The target was a clan AA aspartic protease from a Chloroflexota bacterium, possibly a single domain of it: MIRGAVNAAYEPIVRIAVRGPSGLSREIEAIVDTGYNGYLTLPPALASALELPFVTSNPGLLADGTEVTFEVRSATVLWDGHPRDIDAHMSDATPLIGMRLLDGHSLHMDVLDGGRVAIAPLTAEPSTP

The starting binder was a 126-residue nanobody: QVQLVESGGGLVQAGGSLRLSCAVSGRTSSVYAVGWFRQAPGKEREFVATILWKYGWPLYADSVKGRFTISRDTAKNMVFLQMNSLKIEDTALYYCAVGTRSSDYSIYSPDEYDYWGQGTQVTVSS

This is the structural model for those sequences.
Amino acid sequence: MIRGAVNAAYEPIVRIAVRGPSGLSREIEAIVDTGYNGYLTLPPALASALELPFVTSNPGLLADGTEVTFEVRSATVLWDGHPRDIDAHMSDATPLIGMRLLDGHSLHMDVLDGGRVAIAPLTAEPSTP
Amino acid sequence: QVQLVESGGGLVQAGGSLRLSCAVSGRTSSVYAVGWFRQAPGKEREFVATILWKYGWPLYADSVKGRFTISRDTAKNMVFLQMNSLKIEDTALYYCAVGTRSSDYSIYSPDEYDYWGQGTQVTVSS
């Protein structure tokens, strides 16, 4: 189970650990964002500090239709007690946890300042005899 | 049953270094994490560092990042805490602890560690 809290800005925040291939690691705060369909966004400065290897550049569009490329680097996250290798999009904003990390998990939020955030693995329902 | 023996504590001047050791014995196949906690007089036990046993992934409290390094020797069932650039506020009784359940939220909480050593005193003087 991953736990966090909703802050005064109505952002559901969790802390996660991120590691590069050299074993360098940082714990970060990330916003749980169900509108983001990737794994994780990370600042380029953090990616450099963790020596995250380049994977690719993805094309995308800004809201004004401007064509841009989004850099992708590989990272390992400690997710629900286990390392997971994922692709991270580079972004200068606060890190986002996307739907691909949430896959196979329930998300609970008490949406108020200081409200509980809980991410738990989905399990088969117990047999009811 | 898991049994833990800490060693390596002592008196050191500020800016100095110490290396703590934790020998883990008994039923070691169930170990998920081996961590270090510390308790200063009049304070609650606080998280220092942990290493996920199977994965070799170290995690640190913010107050010790860049100064302390946790490592493991799986062949000898040993965990080490290298403490550099020691400060007076690092003075405490240091405990080794073993957690047997996988939970990344709870790894920072003493309540999630099932087995504890007796502690080794670290005293930092000016």

The site lay mostly on target strands, including Arg15 to Arg19, Ser25, Glu27 and Thr76 to Leu78, and extended across the Asp80–Gly81 loop to His82 and Pro83. The nanobody, numbered sequentially rather than by an antibody scheme, met it with all three CDR loops, and its Trp57 lay across a broad patch that included target Ala17, Val18, Leu78 and Pro83.

Every structure and binding effect here was computed, not measured. Each mutant was made from the best design so far, called the template, and compared with it.

## Mutant 1: positions 58, 104 and 105

This mutant combined proline 58 to phenylalanine, aspartate 104 to glutamate and tyrosine 105 to phenylalanine. Asp104 had rested against target Leu78 and Asp80, hydrogen-bonding to the latter's backbone. Tyr105 had grazed target Arg3, and Pro58 had no consistent partner.

Predicted affinity was lowered relative to the template, which was kept. The mutant could not be placed reliably on the target, and no single substitution could be blamed.

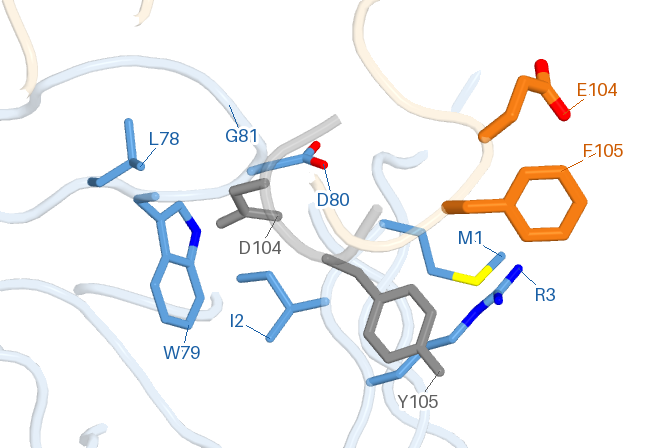
Aspartate 104 to glutamate and tyrosine 105 to phenylalanine, overlaid on the template's pose near target Arg3, Leu78 and Asp80, with old side chains gray, new ones orange and target residues blue. Here and below, any dashes link polar atoms that lie close in one sampled model; the text counts only contacts that most of the models share.

## Mutant 2: position 59

Leucine 59 to phenylalanine enlarged a CDR2 side chain that had only brushed target Ala17, Ser25 and Leu78.

For predicted binding, the substitution was detrimental, and it was dropped. No dependable binding geometry emerged, so the contacts could not say why the ring fared poorly in this template.

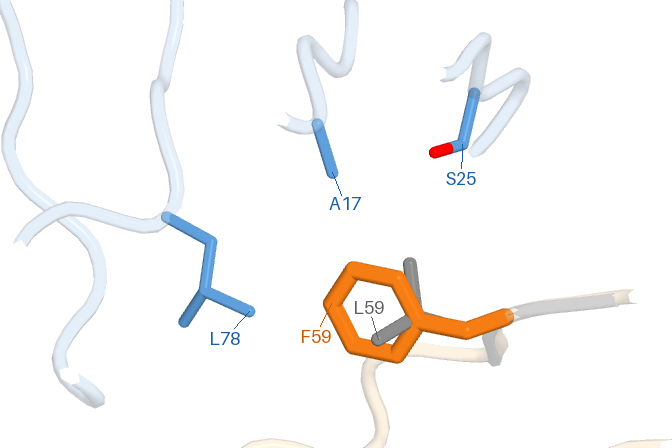
Leucine 59 to phenylalanine, overlaid on the template's pose beside target Ala17, Ser25 and Leu78.

## Mutant 3: position 32

Tyrosine 32 to phenylalanine removed a hydroxyl from CDR1. The tyrosine had lain against target Gly81 and hydrogen-bonded to its backbone.

The mutant was predicted to bind less avidly than the template, so Tyr32 stayed. Its placement was uncertain, but since only the hydroxyl differed, the bond to the target loop probably mattered.

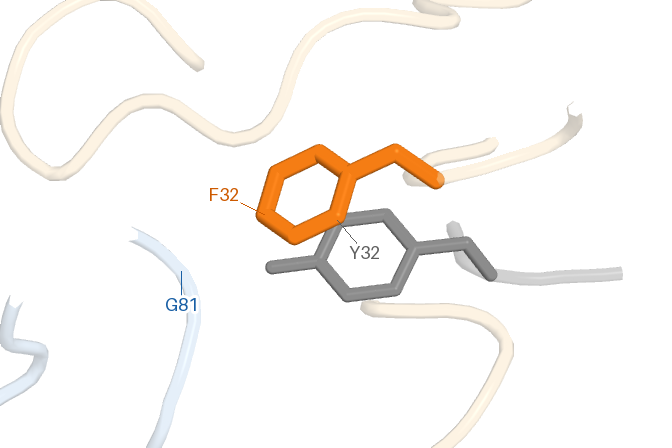
Tyrosine 32 to phenylalanine beside target Gly81.

## Mutant 4: position 104

Aspartate 104 to tyrosine put a large aromatic in place of the small acid that had touched target Leu78 and bonded to the Asp80 backbone.

Relative to the template, computed affinity fell, and the mutant was set aside. It had no trustworthy pose. With these neighbors, tyrosine may have given up the aspartate's bond without finding a replacement.

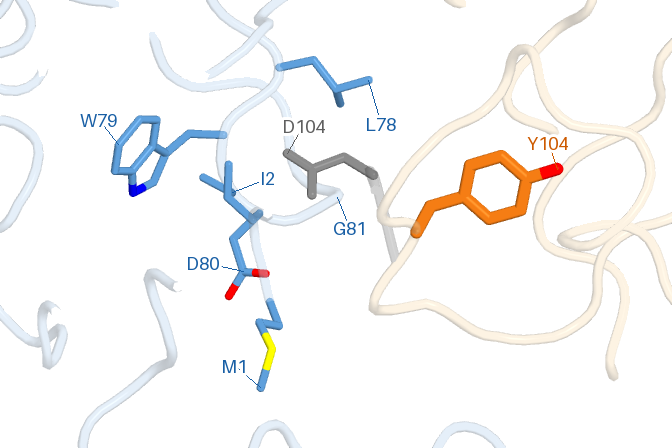
Aspartate 104 to tyrosine near target Met1, Ile2, Leu78 and Asp80.

## Mutant 5: position 56

Glycine 56 to aspartate added a charged side chain at a CDR2 position with no lasting target contact.

As far as modelled binding went, this was beneficial, and the mutant became the template. Asp56 made only glancing contact with target Arg19. Attraction between their opposite charges may have helped, as may the loss of glycine's flexibility next to binder Trp57.

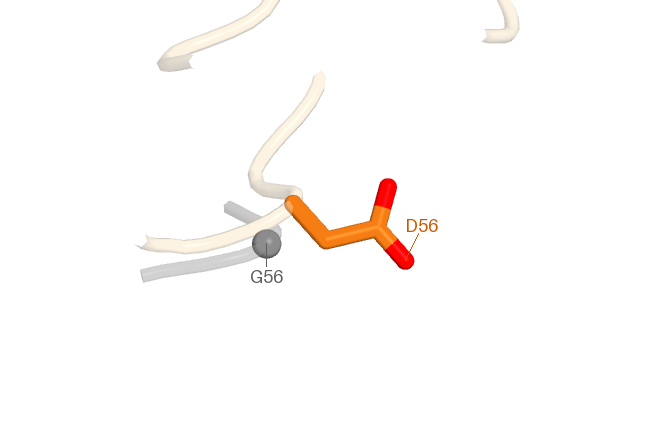
Glycine 56 to aspartate, with no target residue near enough to draw.

## Mutant 6: position 54

Lysine 54 to glutamate reversed a charge in the same loop. The lysine had made no regular contact with the target.

The mutant was expected to bind more avidly than the template, and replaced it. Glu54 had no steady partner either, so direct contacts did not explain the gain. A more negative CDR2 may have suited the region around target Arg19.

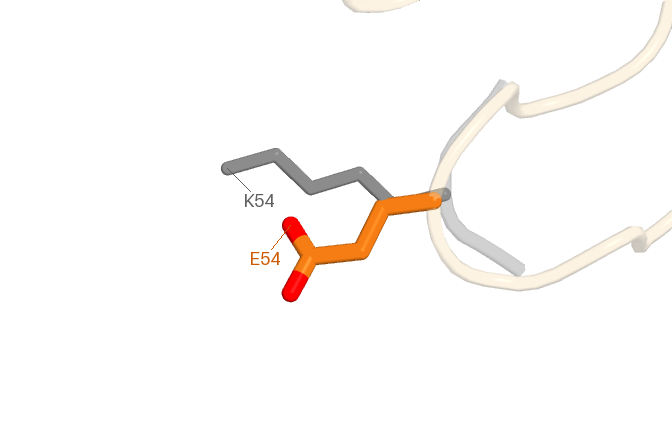
Lysine 54 to glutamate, with no target residue within drawing range.

## Mutant 7: positions 52, 56 and 108

Leucine 52 to threonine came with aspartate 56 to tryptophan and tyrosine 108 to histidine. On the target, Leu52 had leaned on Leu78, Asp56 had skimmed Arg19, and Tyr108 had touched and hydrogen-bonded to Glu27.

Predicted affinity dropped far below that of the template, which stood. No convincing complex was found. A hydrophobic contact, a charge and a hydrogen bond had been put at risk together, and their costs could not be separated.

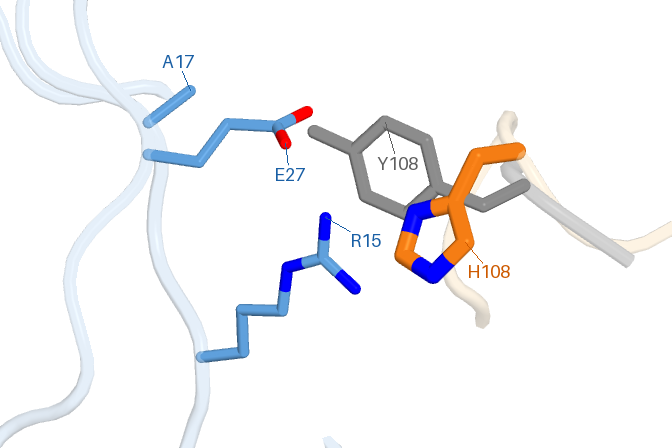
Tyrosine 108 to histidine, overlaid on the template's pose near target Arg15, Ala17 and Glu27.

## Mutant 8: position 55

Tyrosine 55 to glutamate replaced a ring that had sat against target His82 and Pro83 and hydrogen-bonded to the histidine.

The substitution was strongly detrimental to predicted binding and was discarded. The pose was unresolved. Glutamate can accept hydrogen bonds, but it lacks the flat face that probably suited those two target rings.

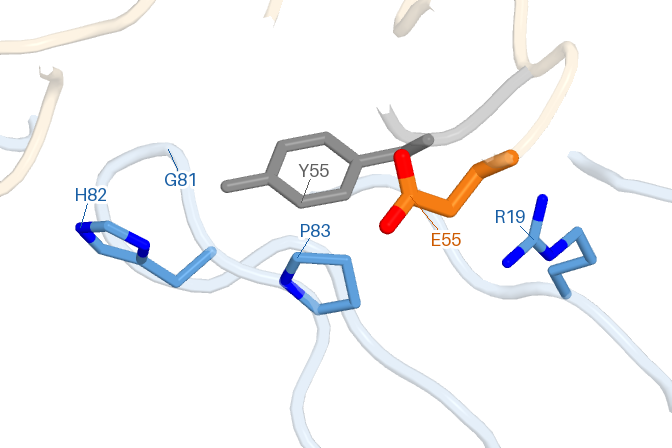
Tyrosine 55 to glutamate near target Arg19, His82 and Pro83.

## Mutant 9: positions 103, 104 and 106

CDR3 received serine 103 to proline, aspartate 104 to proline and serine 106 to phenylalanine. Ser103 had lightly touched target Met1, Asp80 and Gly81. In this model of the template, Asp104 had a backbone hydrogen bond to target Arg3, while Ser106 had no stable contact.

The mutant was predicted to bind far less avidly, leaving the template unchanged. Pro103 settled against target Asp80, Pro104 merely grazed Met1 and Gly81, and Phe106 found no partner. The bond to Arg3 was gone, and consecutive prolines may have stiffened the loop unfavorably, though no substitution was isolated.

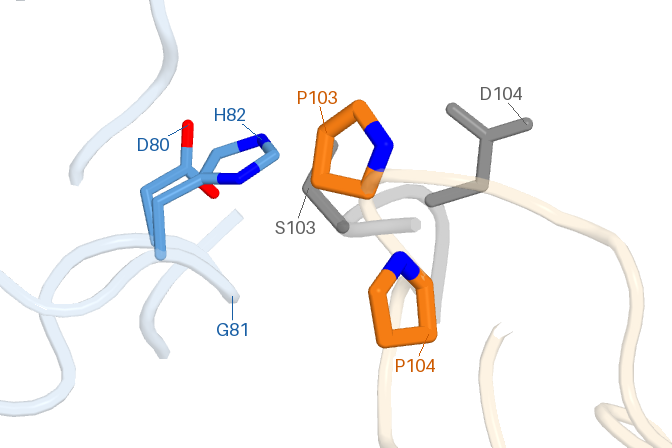
Serine 103 to proline and aspartate 104 to proline near target Asp80, Gly81 and His82, with the old binder overlaid on the new pose.

## Mutant 10: position 55

Tyrosine 55 to arginine placed a positive charge where the ring had met target His82 and Pro83.

Computed affinity was sharply lowered, and the template was retained. Again there was no reliable pose. Since both charges had fared badly here, the likelier cause was loss of the tyrosine's fit.

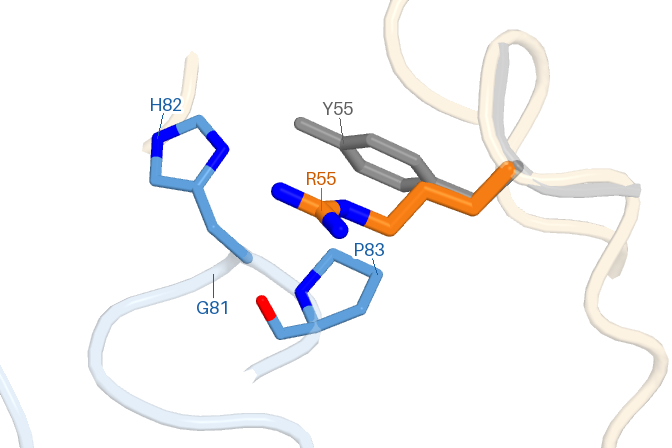
Tyrosine 55 to arginine, overlaid on the template's pose beside target Gly81, His82 and Pro83.

## Mutant 11: position 59

Leucine 59 to phenylalanine was now made alongside Glu54 and Asp56. The leucine had only just reached target Ala17, Ser25, Glu27 and Leu78.

For modelled binding the substitution was beneficial, and this mutant became the template. Phe59 packed against target Ala17, Glu27 and Leu78, apparently filling space that leucine had left open. The contrast with mutant 2 suggested that the ring paid off only once the acidic substitutions had helped settle CDR2.

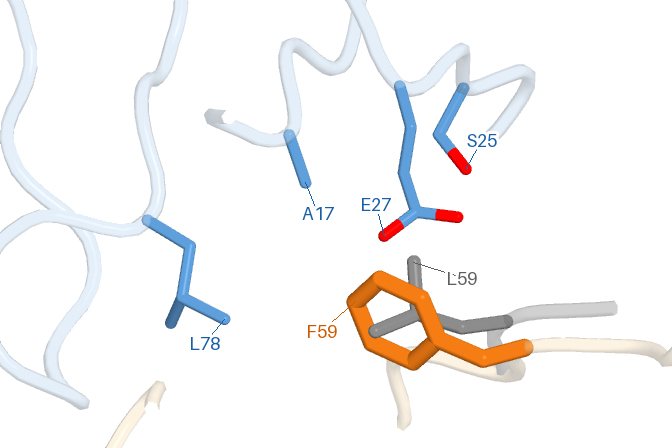
Leucine 59 to phenylalanine among target Ala17, Ser25, Glu27 and Leu78.

## Mutant 12: positions 31, 103 and 104

Valine 31 to threonine accompanied serine 103 to aspartate and aspartate 104 to tyrosine. Val31 had no persistent contact. Ser103 had brushed target Met1 and Gly81, and Asp104, whose contacts varied between models, had skimmed those two plus Ile2 and Asp80.

The mutant was predicted to bind more avidly than the template, and all three substitutions were carried forward. Asp103 formed a salt bridge with target Arg3. Tyr104 hydrogen-bonded to target Arg15 and Glu27 and packed against Ile16, Ala17, Glu27 and Leu78. The neighboring Tyr105 gained contact with target Ile2 and a bond to the Arg15 backbone, while Thr31 stayed out of contact.

CDR3 seemed to have reseated along the target strands. Tyr104 alone had been unfavorable in mutant 4, so it may have needed Asp103 or the altered CDR2, and the credit belonged to the combination.

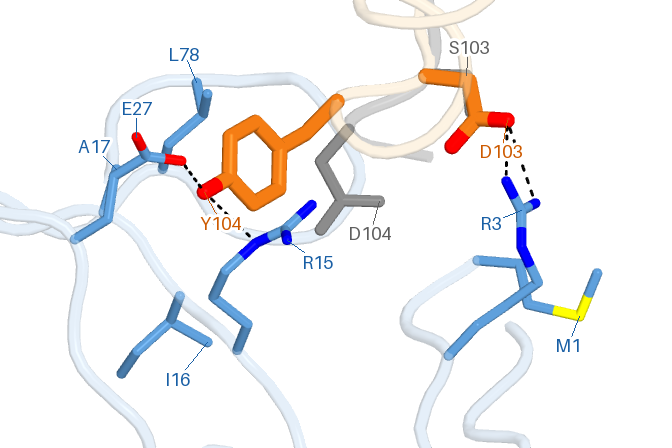
Serine 103 to aspartate and aspartate 104 to tyrosine near target Arg3, Arg15, Glu27 and Leu78.

## Mutant 13: position 105

Tyrosine 105 to phenylalanine took the hydroxyl from a residue that had lain against target Ile2, Arg3 and Arg15 and bonded to the Arg15 backbone.

Predicted affinity was greatly lowered, so the template stayed. Phe105 touched target Arg3, Gly4 and Arg15, but the hydrogen bond vanished. Binder Tyr55 and Asp56 also lost their backbone bonds to target Arg19, and Phe59 left Glu27. New contacts from binder Asp103 and Ser106 did not compensate. The hydroxyl probably helped hold the whole binder in register.

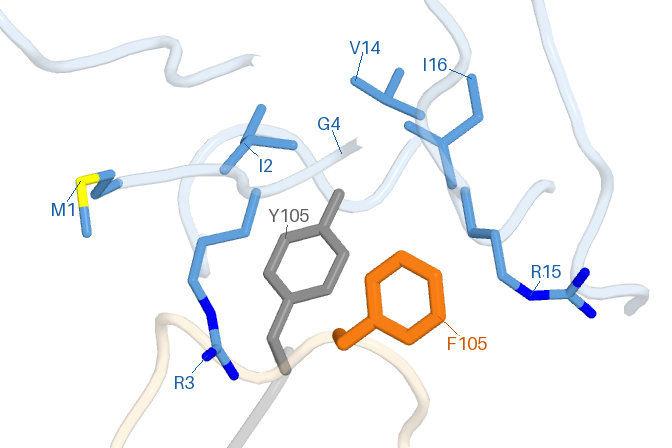
Tyrosine 105 to phenylalanine near target Ile2, Arg3, Gly4 and Arg15.

## Mutant 14: positions 55, 59 and 101

Tyrosine 55 to threonine was joined by phenylalanine 59 to isoleucine and arginine 101 to serine. Tyr55 had engaged target Arg19, His82 and Pro83, and Phe59 had covered Ala17, Glu27 and Leu78. Arg101 had no fixed partner.

The combination was highly detrimental to computed binding and was not kept. No credible pose was obtained. Removing two interface rings was a plausible cause, although individual effects were unknown.

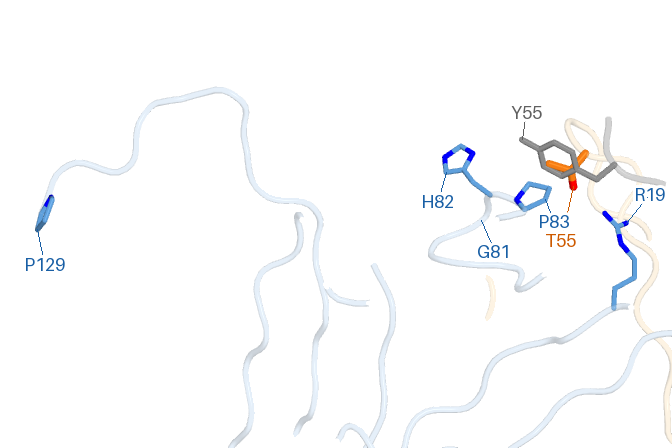
Tyrosine 55 to threonine near target Arg19, His82 and Pro83.

## Mutant 15: position 108

Tyrosine 108 to isoleucine put a branched hydrocarbon where the tyrosine had hydrogen-bonded to target Glu27.

The mutant was expected to bind much less avidly than the template, which was retained. Ile108, unable to donate a side-chain hydrogen bond, scarcely reached Glu27. The CDR2 backbone bonds to target Arg19 and the Phe59 contact with Glu27 disappeared. Binder Pro58 and Asp103 picked up contacts, but binder Lys65 came near the like-charged target Arg26. Losing the tyrosine's anchorage apparently let the binder shift.

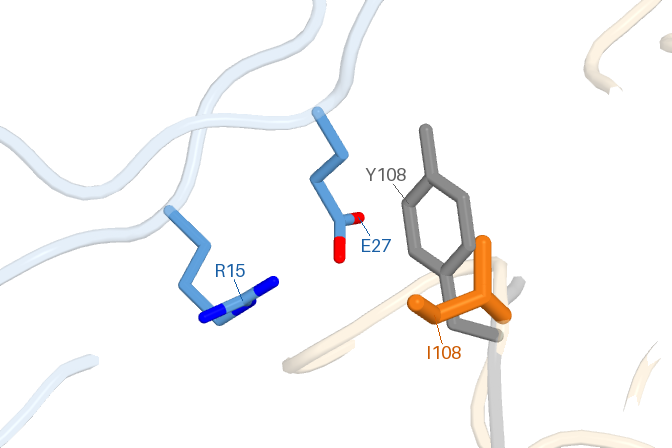
Tyrosine 108 to isoleucine near target Arg15 and Glu27, with the old binder overlaid on the new pose.

## The best design

Mutant 12 was the best overall, with a confidently modelled interface and far better predicted binding than the start. It carried Thr31, Glu54, Asp56, Phe59, Asp103 and Tyr104: QVQLVESGGGLVQAGGSLRLSCAVSGRTSSTYAVGWFRQAPGKEREFVATILWEYDWPFYADSVKGRFTISRDTAKNMVFLQMNSLKIEDTALYYCAVGTRSDYYSIYSPDEYDYWGQGTQVTVSS

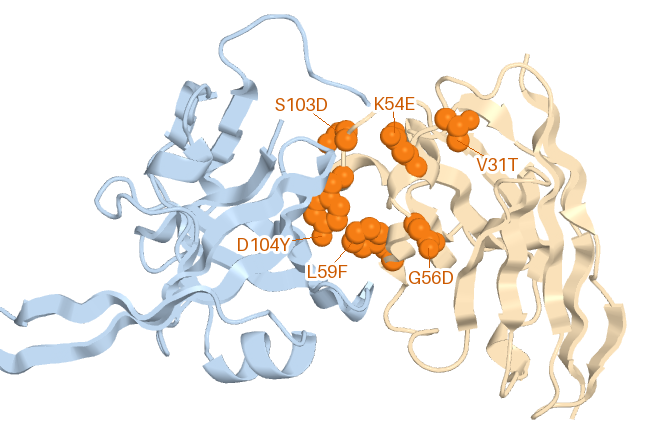
The final complex, with the target pale blue, the binder pale orange and side chains that differ from the start as orange spheres.

## What this target wanted

The predictions favored aromatic and hydrophobic cover for the strand surface around target Ala17 and Leu78, supplied by binder Leu52, Trp57, Phe59 and Tyr104. Trp57 was never varied, so its importance rested on its broad contacts alone.

Around that patch they favored tyrosines that could hydrogen-bond: binder Tyr32 to the target Gly81 backbone, Tyr55 to His82, Tyr104 to Arg15 and Glu27, Tyr105 to the Arg15 backbone and Tyr108 to Glu27. Acidic residues were preferred at binder positions 54 and 56 and, as part of a combination, at 103 opposite target Arg3.

The predictions argued against removing the hydroxyl at 32 or 105, putting either charge at 55 or isoleucine at 108, and tentatively against paired prolines in CDR3. Phe59 and Tyr104 were favored only after other positions had changed, so a substitution rejected in one template could be worth testing in another.